# Nanobody replacements at a charged face of a Bacillaceae DUF2533 protein

A surface that mixes charged and greasy side chains poses a chemical problem: a binder must cover the nonpolar parts without stranding charges away from water. The site on this DUF2533 family protein from Bacillaceae, possibly one domain of it, is such a surface, with acidic and hydrophobic helical residues beside a loop rich in basic ones. All structures and binding outcomes here are computed, not measured.

Target sequence: MSVHQAISGQIEKRLLKEKEFLALDLRREEAIEETLTQAKKDPGEISVQRINQITKEMNQIAAQYRFPQRKNVTKEMIQSYINRKS

Starting nanobody (VHH): QVQLVESGGGLVQAGGSLTLSCVASGRSLRFYAMGWFRQAPGKEREFVAAISTSGGSTNYADSVKGRFTISRDDAKNTVYLQMNSLKPEETAVYYCAANTFSPFATDSSDYDYWGQGTQVTVSS

Structure prediction before any mutation:
């Protein structure tokens, strides 16, 4: 395998991991929206665990491929958003 | 390491329209939720609009809902703010910002990268 072919293989793998990372980010966006919807119905029962499980998966990929890390979502962030007035 | 540069600011009459652009370099915007903030003289920087990484979710300050539209074009590495029916109180420096959290982040401390700003002046 030439140096040129090895570099091409690394680029292809990085592009595949980028697609994987962005697919997880979409799932995380959906989980945040679902959590916001549920929190408006029952503010005392906010759970961020599903969001942050996805965040952890994304950050494992991000650490290996130097993509931007995602911040964890806290219950306080969700509560702050649902309490805001227009 | 993303650098953001706003443009499109200027002088416009009340009721007029203006489109702001934010061009990124150094890294692709597809990895970031993007937001617009504004700061009038003597006031704190305030949230205007944000858009998710995918573009499927948006968030607007109540004062601009229905008049402003945030959008992104990842092929051009650019985020836009379309501002319609502008009011004199919307005179401010407008800042583009990037975060890795969510378009529901409305606190400036949640945004990691900032542009230098572009002046918008709305005359009565």

Numbering runs sequentially along each chain, not by an antibody scheme. Initially, the binder's CDR1 loop lies against target Glu18, Phe21 and Pro68, CDR2 faces target Asp25, Glu29 and Glu33, and CDR3 reaches target Lys71, Met77 and Tyr81. Every replacement is in the binder, and each design is built from and compared with the incumbent, the best design so far.

## 1. T53R, S57K, N59W

Relative to the incumbent, T53R, S57K and N59W are predicted to leave complex formation essentially unaffected. Arg53 forms salt bridges with target Asp25 and Glu29, and Trp59 hydrogen-bonds to target Tyr81. However, Arg53 also approaches the like-charged target Arg70, and Lys57 loses serine's hydrogen bond to target Glu33. Gains and losses may cancel, and the incumbent stays.

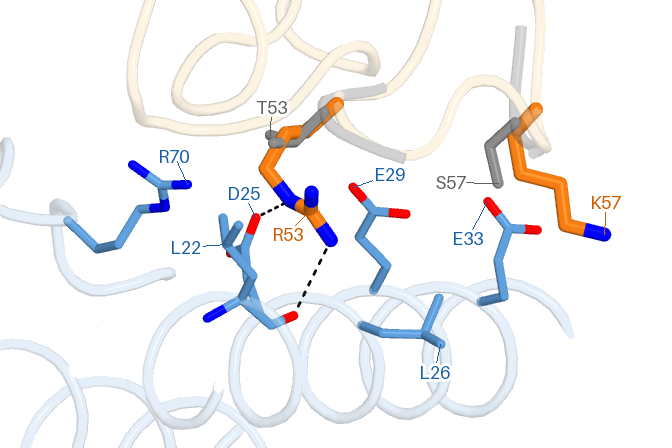
T53R and S57K near target Asp25, Glu29, Glu33 and Arg70, with old side chains gray, new ones orange and target residues blue. Each close-up shows one of several predicted models, with close polar atoms joined by dashes; the description keeps to bonds found in a majority of the models.

## 2. S102L, F104L, T106I

With S102L, F104L and T106I, predicted association deteriorates. Binder Phe104 rests against target Ile32, Glu33, Leu36 and Tyr81, whereas the smaller leucine only grazes this patch. Ile106 cannot keep threonine's hydrogen bond to target Arg84, and Leu102 adds little. Either loss could be responsible, and the set is dropped.

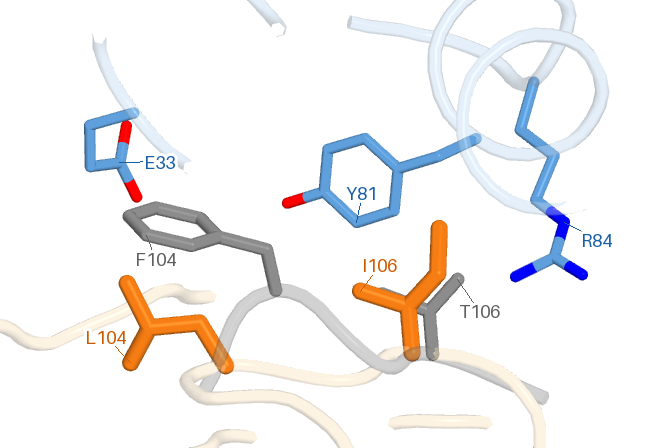
F104L and T106I near target Glu33, Tyr81 and Arg84, with the old binder overlaid on the new pose.

## 3. R27Y

Grafting R27Y onto the incumbent leaves its predicted grip about the same. Tyrosine gives up arginine's hydrogen bond to the backbone of target Arg66 and only brushes target Pro68, suggesting that these contacts contribute little. Arg27 stays for now.

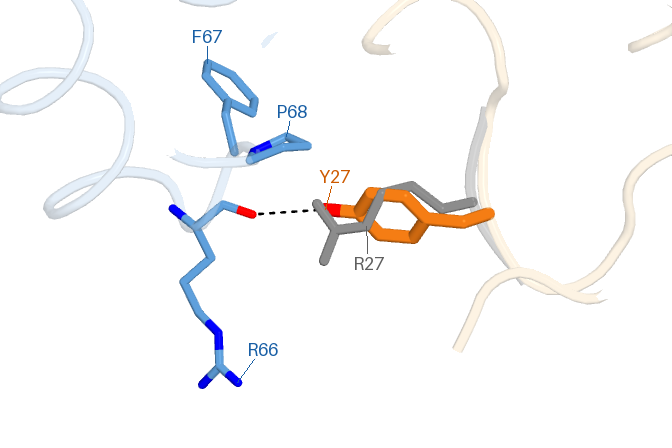
R27Y beside target Arg66, Phe67 and Pro68.

## 4. D110E

D110E is a probable wash for predicted binding. The longer acid exchanges a backbone hydrogen bond with target Lys71 for a salt bridge with target Arg84, apparently an even trade. It is not adopted.

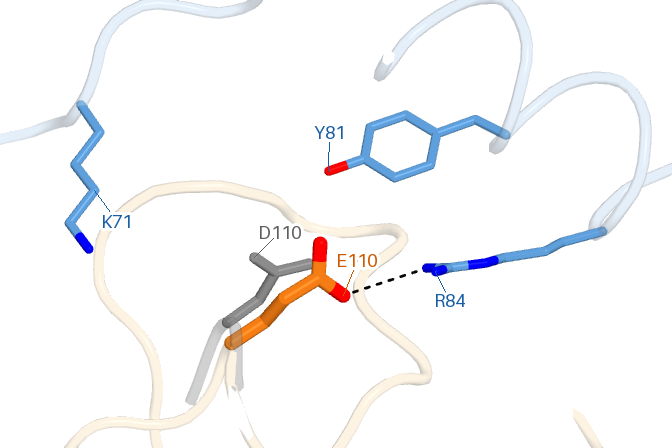
D110E among target Lys71, Tyr81 and Arg84.

## 5. F31V, D110E

Together, F31V and D110E push predicted binding downward, and neither is kept. No reliable pose emerges. Because D110E alone is neutral, F31V is the likely cause: valine is probably too short to fill the space that binder Phe31 occupies among target Glu18, Phe21, Phe67 and Pro68.

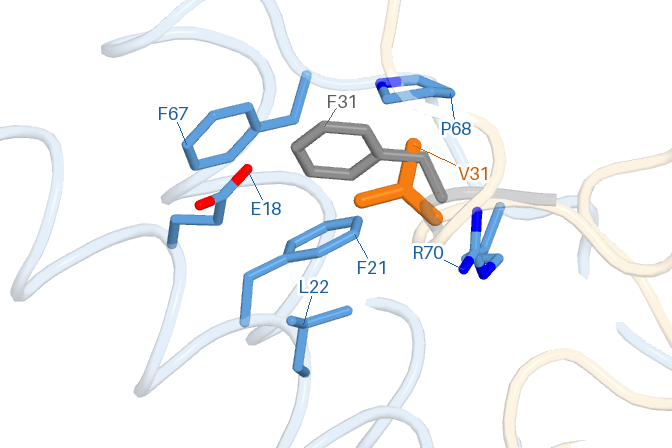
F31V with target Glu18, Phe21, Phe67 and Pro68.

## 6. T53I

Compared with the incumbent, T53I is predicted to disfavor complex formation, and it is discarded. The pose is uncertain, but isoleucine lacks the hydroxyl with which binder Thr53 hydrogen-bonds to target Asp25. That carboxylate plausibly needs a donor, which both threonine and the arginine of design 1 can supply.

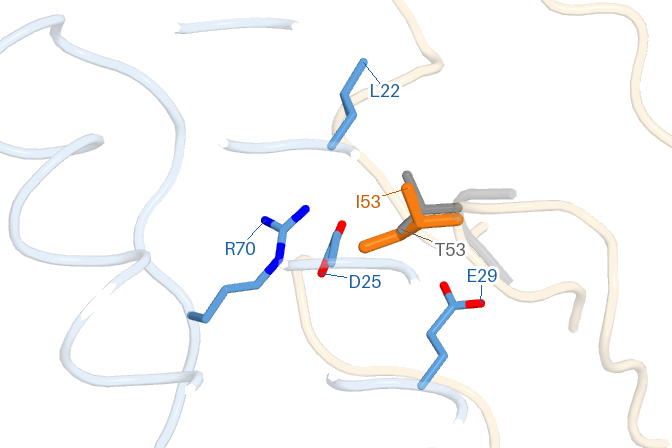
T53I near target Leu22, Asp25 and Glu29.

## 7. R30H, S54N

With R30H and S54N, modelled association weakens. His30 replaces a salt bridge to target Glu18 with a hydrogen bond. Asn54 loses serine's hydrogen bonds to target Glu29, as do binder Ser52 and Thr53. The two effects cannot be separated, and the incumbent stands.

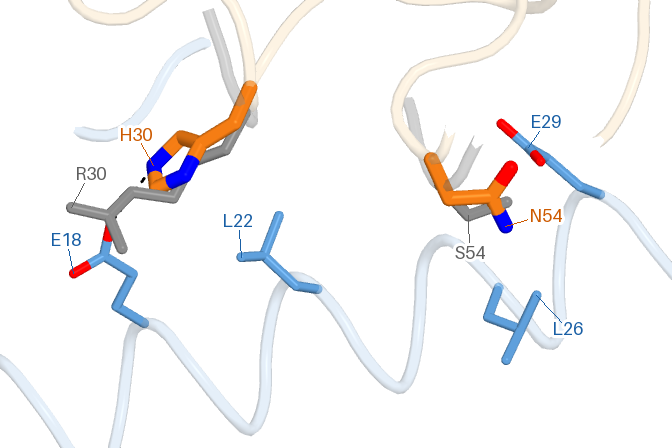
R30H and S54N with target Glu18, Leu22, Leu26 and Glu29.

## 8. F31E, F104L

Grafting F31E and F104L onto the incumbent greatly loosens its predicted grip, and the complex cannot be modelled with confidence. In the incumbent's pose, Glu31 would bring a charge into a largely nonpolar pocket beside target Glu18, while Leu104 would cover less of the patch around target Leu36. Both may contribute, and both are dropped.

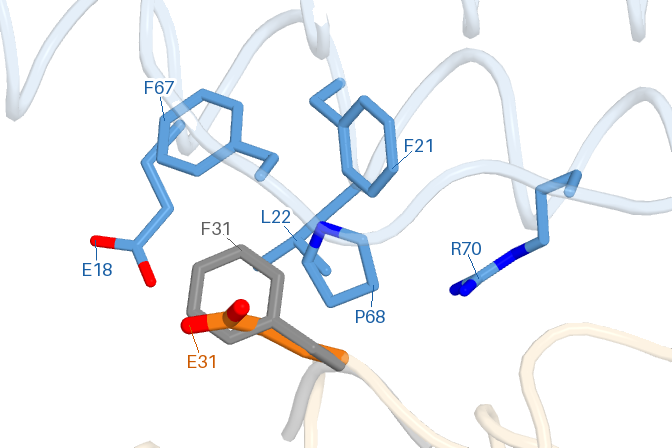
F31E with target Glu18, Phe21, Phe67 and Pro68.

## 9. Y32I

Y32I brings a large predicted impairment, with no dependable pose. Binder Tyr32 lies against target Pro68, and aromatic faces pair well with proline rings. This modest contact may not explain so large a loss; the tyrosine could also support the binder's own loops. Tyr32 is retained.

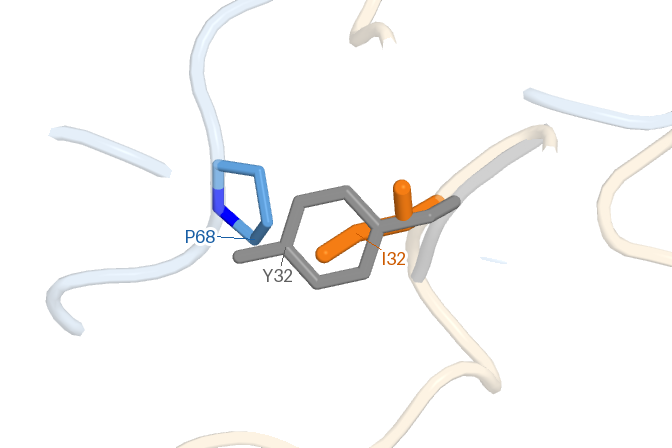
Y32I next to target Pro68.

## 10. R27Y, F104H

In combination, R27Y and F104H push predicted binding upward. His104 keeps a ring against target Leu36 and Tyr81 and adds a hydrogen bond to target Glu33, suiting a patch that is partly greasy and partly acidic. Tyr27 makes no consistent contact and is neutral alone, so histidine probably supplies the gain. This design becomes the incumbent.

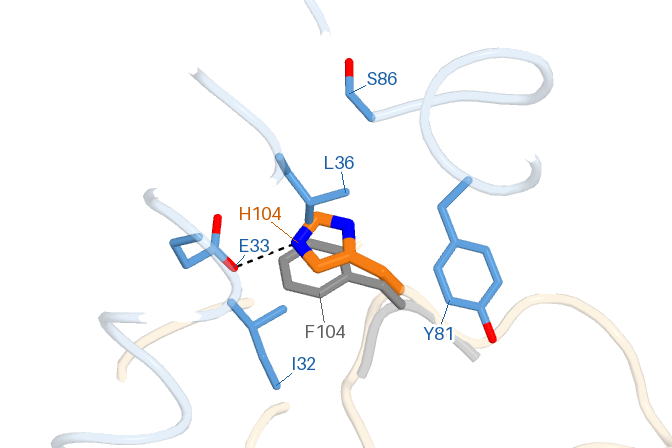
F104H among target Ile32, Glu33, Leu36 and Tyr81.

## 11. D110E

Relative to the new incumbent, D110E is predicted to leave complex formation much as it is. A salt bridge to target Arg84 again forms, this time at the expense of hydrogen bonds to target Lys71 and Tyr81. Asp110 stays.

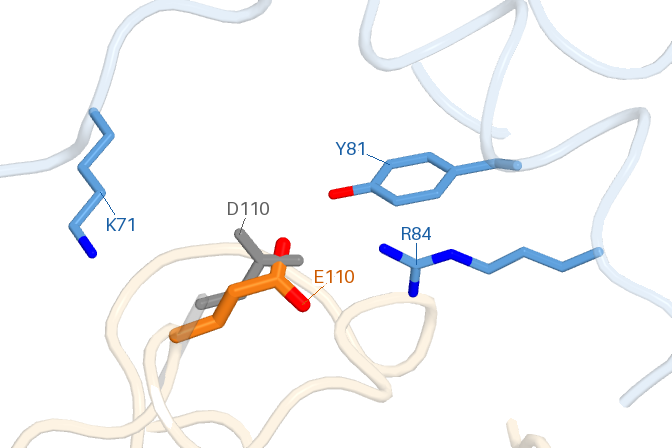
D110E with target Lys71, Tyr81 and Arg84.

## 12. S52I, N59D, S109R

With S52I, N59D and S109R, predicted association deteriorates sharply. Asp59 gains salt bridges to target Arg84 and Lys85, Ile52 leans on target Glu29, and Arg109 finds no lasting partner. Binder Ser54 loses its hydrogen bond to target Glu29, and CDR3 sheds some packing, but the contacts do not account for the size of the drop. None is kept.

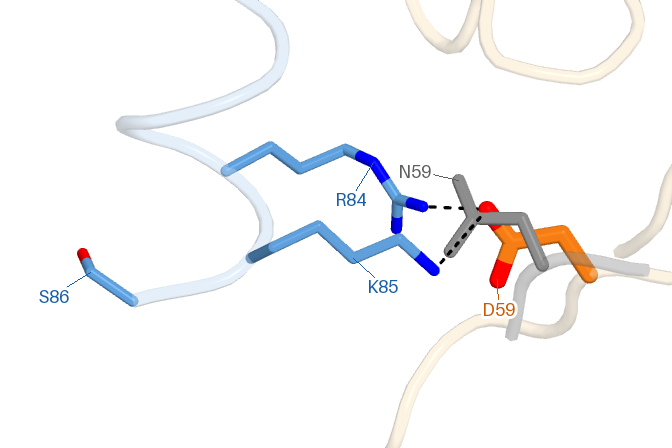
N59D near target Arg84, Lys85 and Ser86.

## 13. S57V, D110E

Grafting S57V and D110E onto the incumbent improves its predicted grip. Val57 trades a hydrogen bond to target Glu33 for packing against target Glu29 and Glu33. Glu110 keeps the hydrogen bond to target Tyr81 but releases target Lys71. Since D110E alone is neutral, the gain likely comes from valine or from the pairing. Both enter the incumbent.

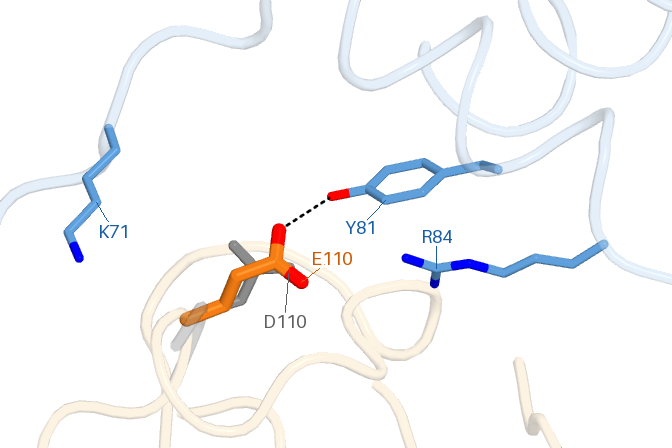
D110E and the neighboring target residues Lys71, Tyr81 and Arg84.

## 14. S52L

For predicted binding, S52L is a probable wash. Leucine cannot keep serine's hydrogen bond to target Glu29, but it spreads across target Asp25, Leu26 and Glu29. Binder Ser102 also takes over from Ser54 as a donor to that glutamate, which may compensate. The incumbent is unchanged.

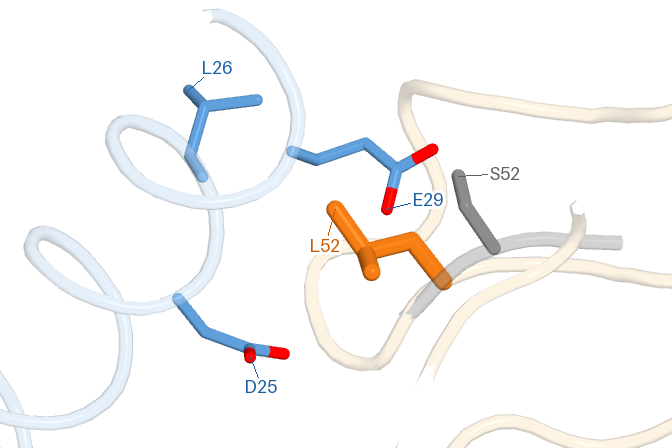
S52L against target Asp25, Leu26 and Glu29.

## 15. F31L, V57S, H104W

F31L, V57S and H104W push predicted binding steeply downward. Leu31 reaches the same target residues as phenylalanine, though perhaps less snugly, and Ser57 recovers its hydrogen bond to target Glu33. The bulkier Trp104 keeps its packing but loses hydrogen bonds to target Glu33 and Arg84. No single cause is isolated, and the set is dropped.

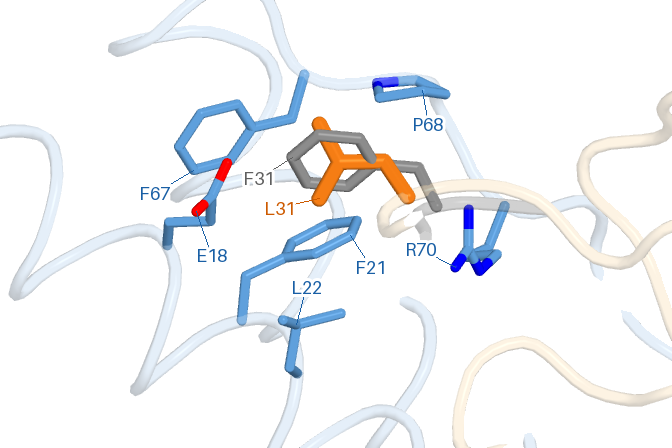
F31L with target Glu18, Phe21, Leu22, Phe67 and Pro68.

## 16. F101I

Relative to the incumbent, F101I is predicted to favor complex formation. Isoleucine preserves the backbone hydrogen bond to target Arg28 and the contact with target Met77, and it also nestles against target Lys71. Binder Thr100 gains a backbone hydrogen bond with that lysine, suggesting that the smaller side chain lets CDR3 settle closer. Ile101 joins the incumbent.

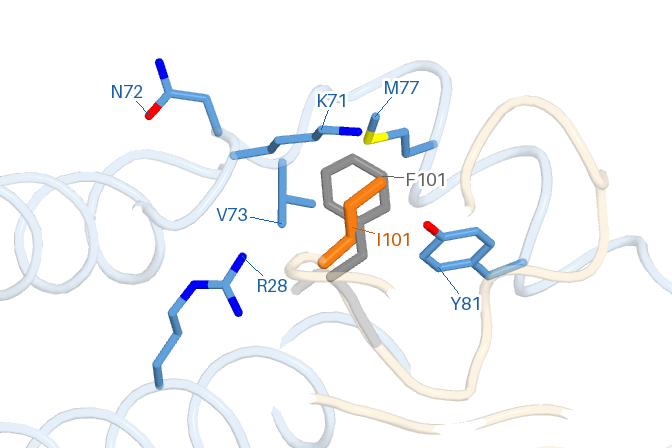
F101I among target Arg28, Lys71, Val73 and Met77.

## 17. S54R, V57S, P103A

With S54R, V57S and P103A, predicted association improves. Arg54 gives up a hydrogen bond to target Glu29 and lies against target Leu22, while Ser57 again bonds to target Glu33. Ala103 hydrogen-bonds to target Glu29 through its backbone, plausibly using the amide hydrogen that proline lacks, and binder Ser102 engages the same glutamate. Their separate contributions are unknown, and all three pass into the incumbent.

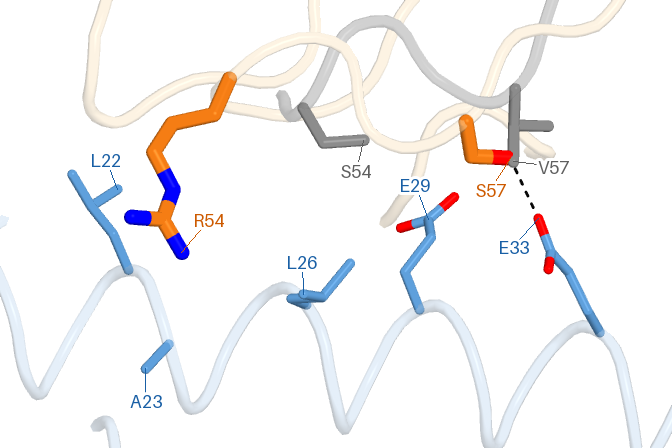
V57S and S54R with target Leu22, Leu26, Glu29 and Glu33.

## 18. R30A, T53E

Grafting R30A and T53E onto the incumbent severely loosens its predicted grip. Ala30 forfeits the salt bridge to target Glu18. Glu53 pairs with target Arg70 but sits close to target Asp25 and Glu29, where repulsion is likely. Either replacement could be costly, and neither is kept.

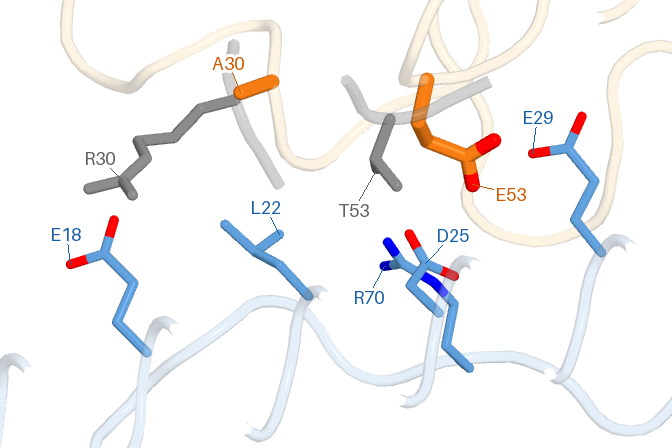
T53E and R30A with target Glu18, Asp25, Glu29 and Arg70.

## The resulting complex

Design 17 is the best overall, with a confidently modelled interface and predicted binding far better than the start. It carries R27Y, S54R, F101I, P103A, F104H and D110E, with position 57 back to serine.

Final sequence: QVQLVESGGGLVQAGGSLTLSCVASGYSLRFYAMGWFRQAPGKEREFVAAISTRGGSTNYADSVKGRFTISRDDAKNTVYLQMNSLKPEETAVYYCAANTISAHATDSSEYDYWGQGTQVTVSS

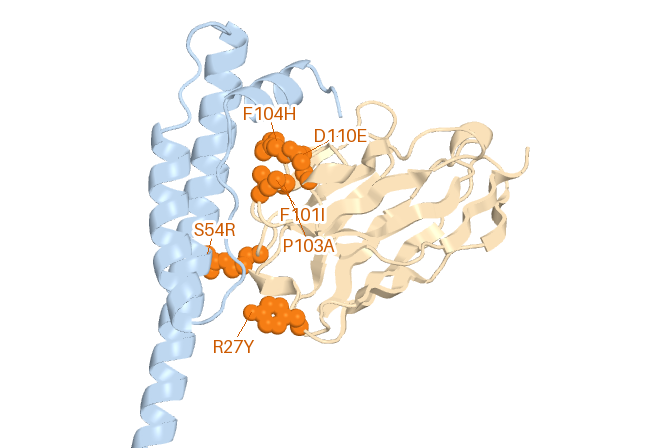
The whole final complex, with the target pale blue, the binder pale orange and side chains that differ from the start as orange spheres.

## What this target wants from a binder

In CDR1, the predictions favor aromatic residues: binder Phe31 among target Phe21, Phe67 and Pro68, and binder Tyr32 against the same proline. They also appear to favor binder Arg30 opposite target Glu18, although it is never varied alone.

Along the target's acidic helix, they favor hydrogen-bond donors: binder Thr53 for target Asp25, and probably binder Ser102 and the Ala103 backbone for target Glu29. CDR3 does best with a compact hydrophobic isoleucine at 101 and a polar ring, histidine, at 104. Binder positions 27, 57 and 110 accept alternatives, and 52 tolerates leucine.

The modelled outcomes argue against removing the rings at binder positions 31 and 32, placing a nonpolar or acidic residue at 53 and, less certainly, using leucine or tryptophan at 104. A new salt bridge is not enough reason for a replacement, since none of the designs that add one improves predicted binding.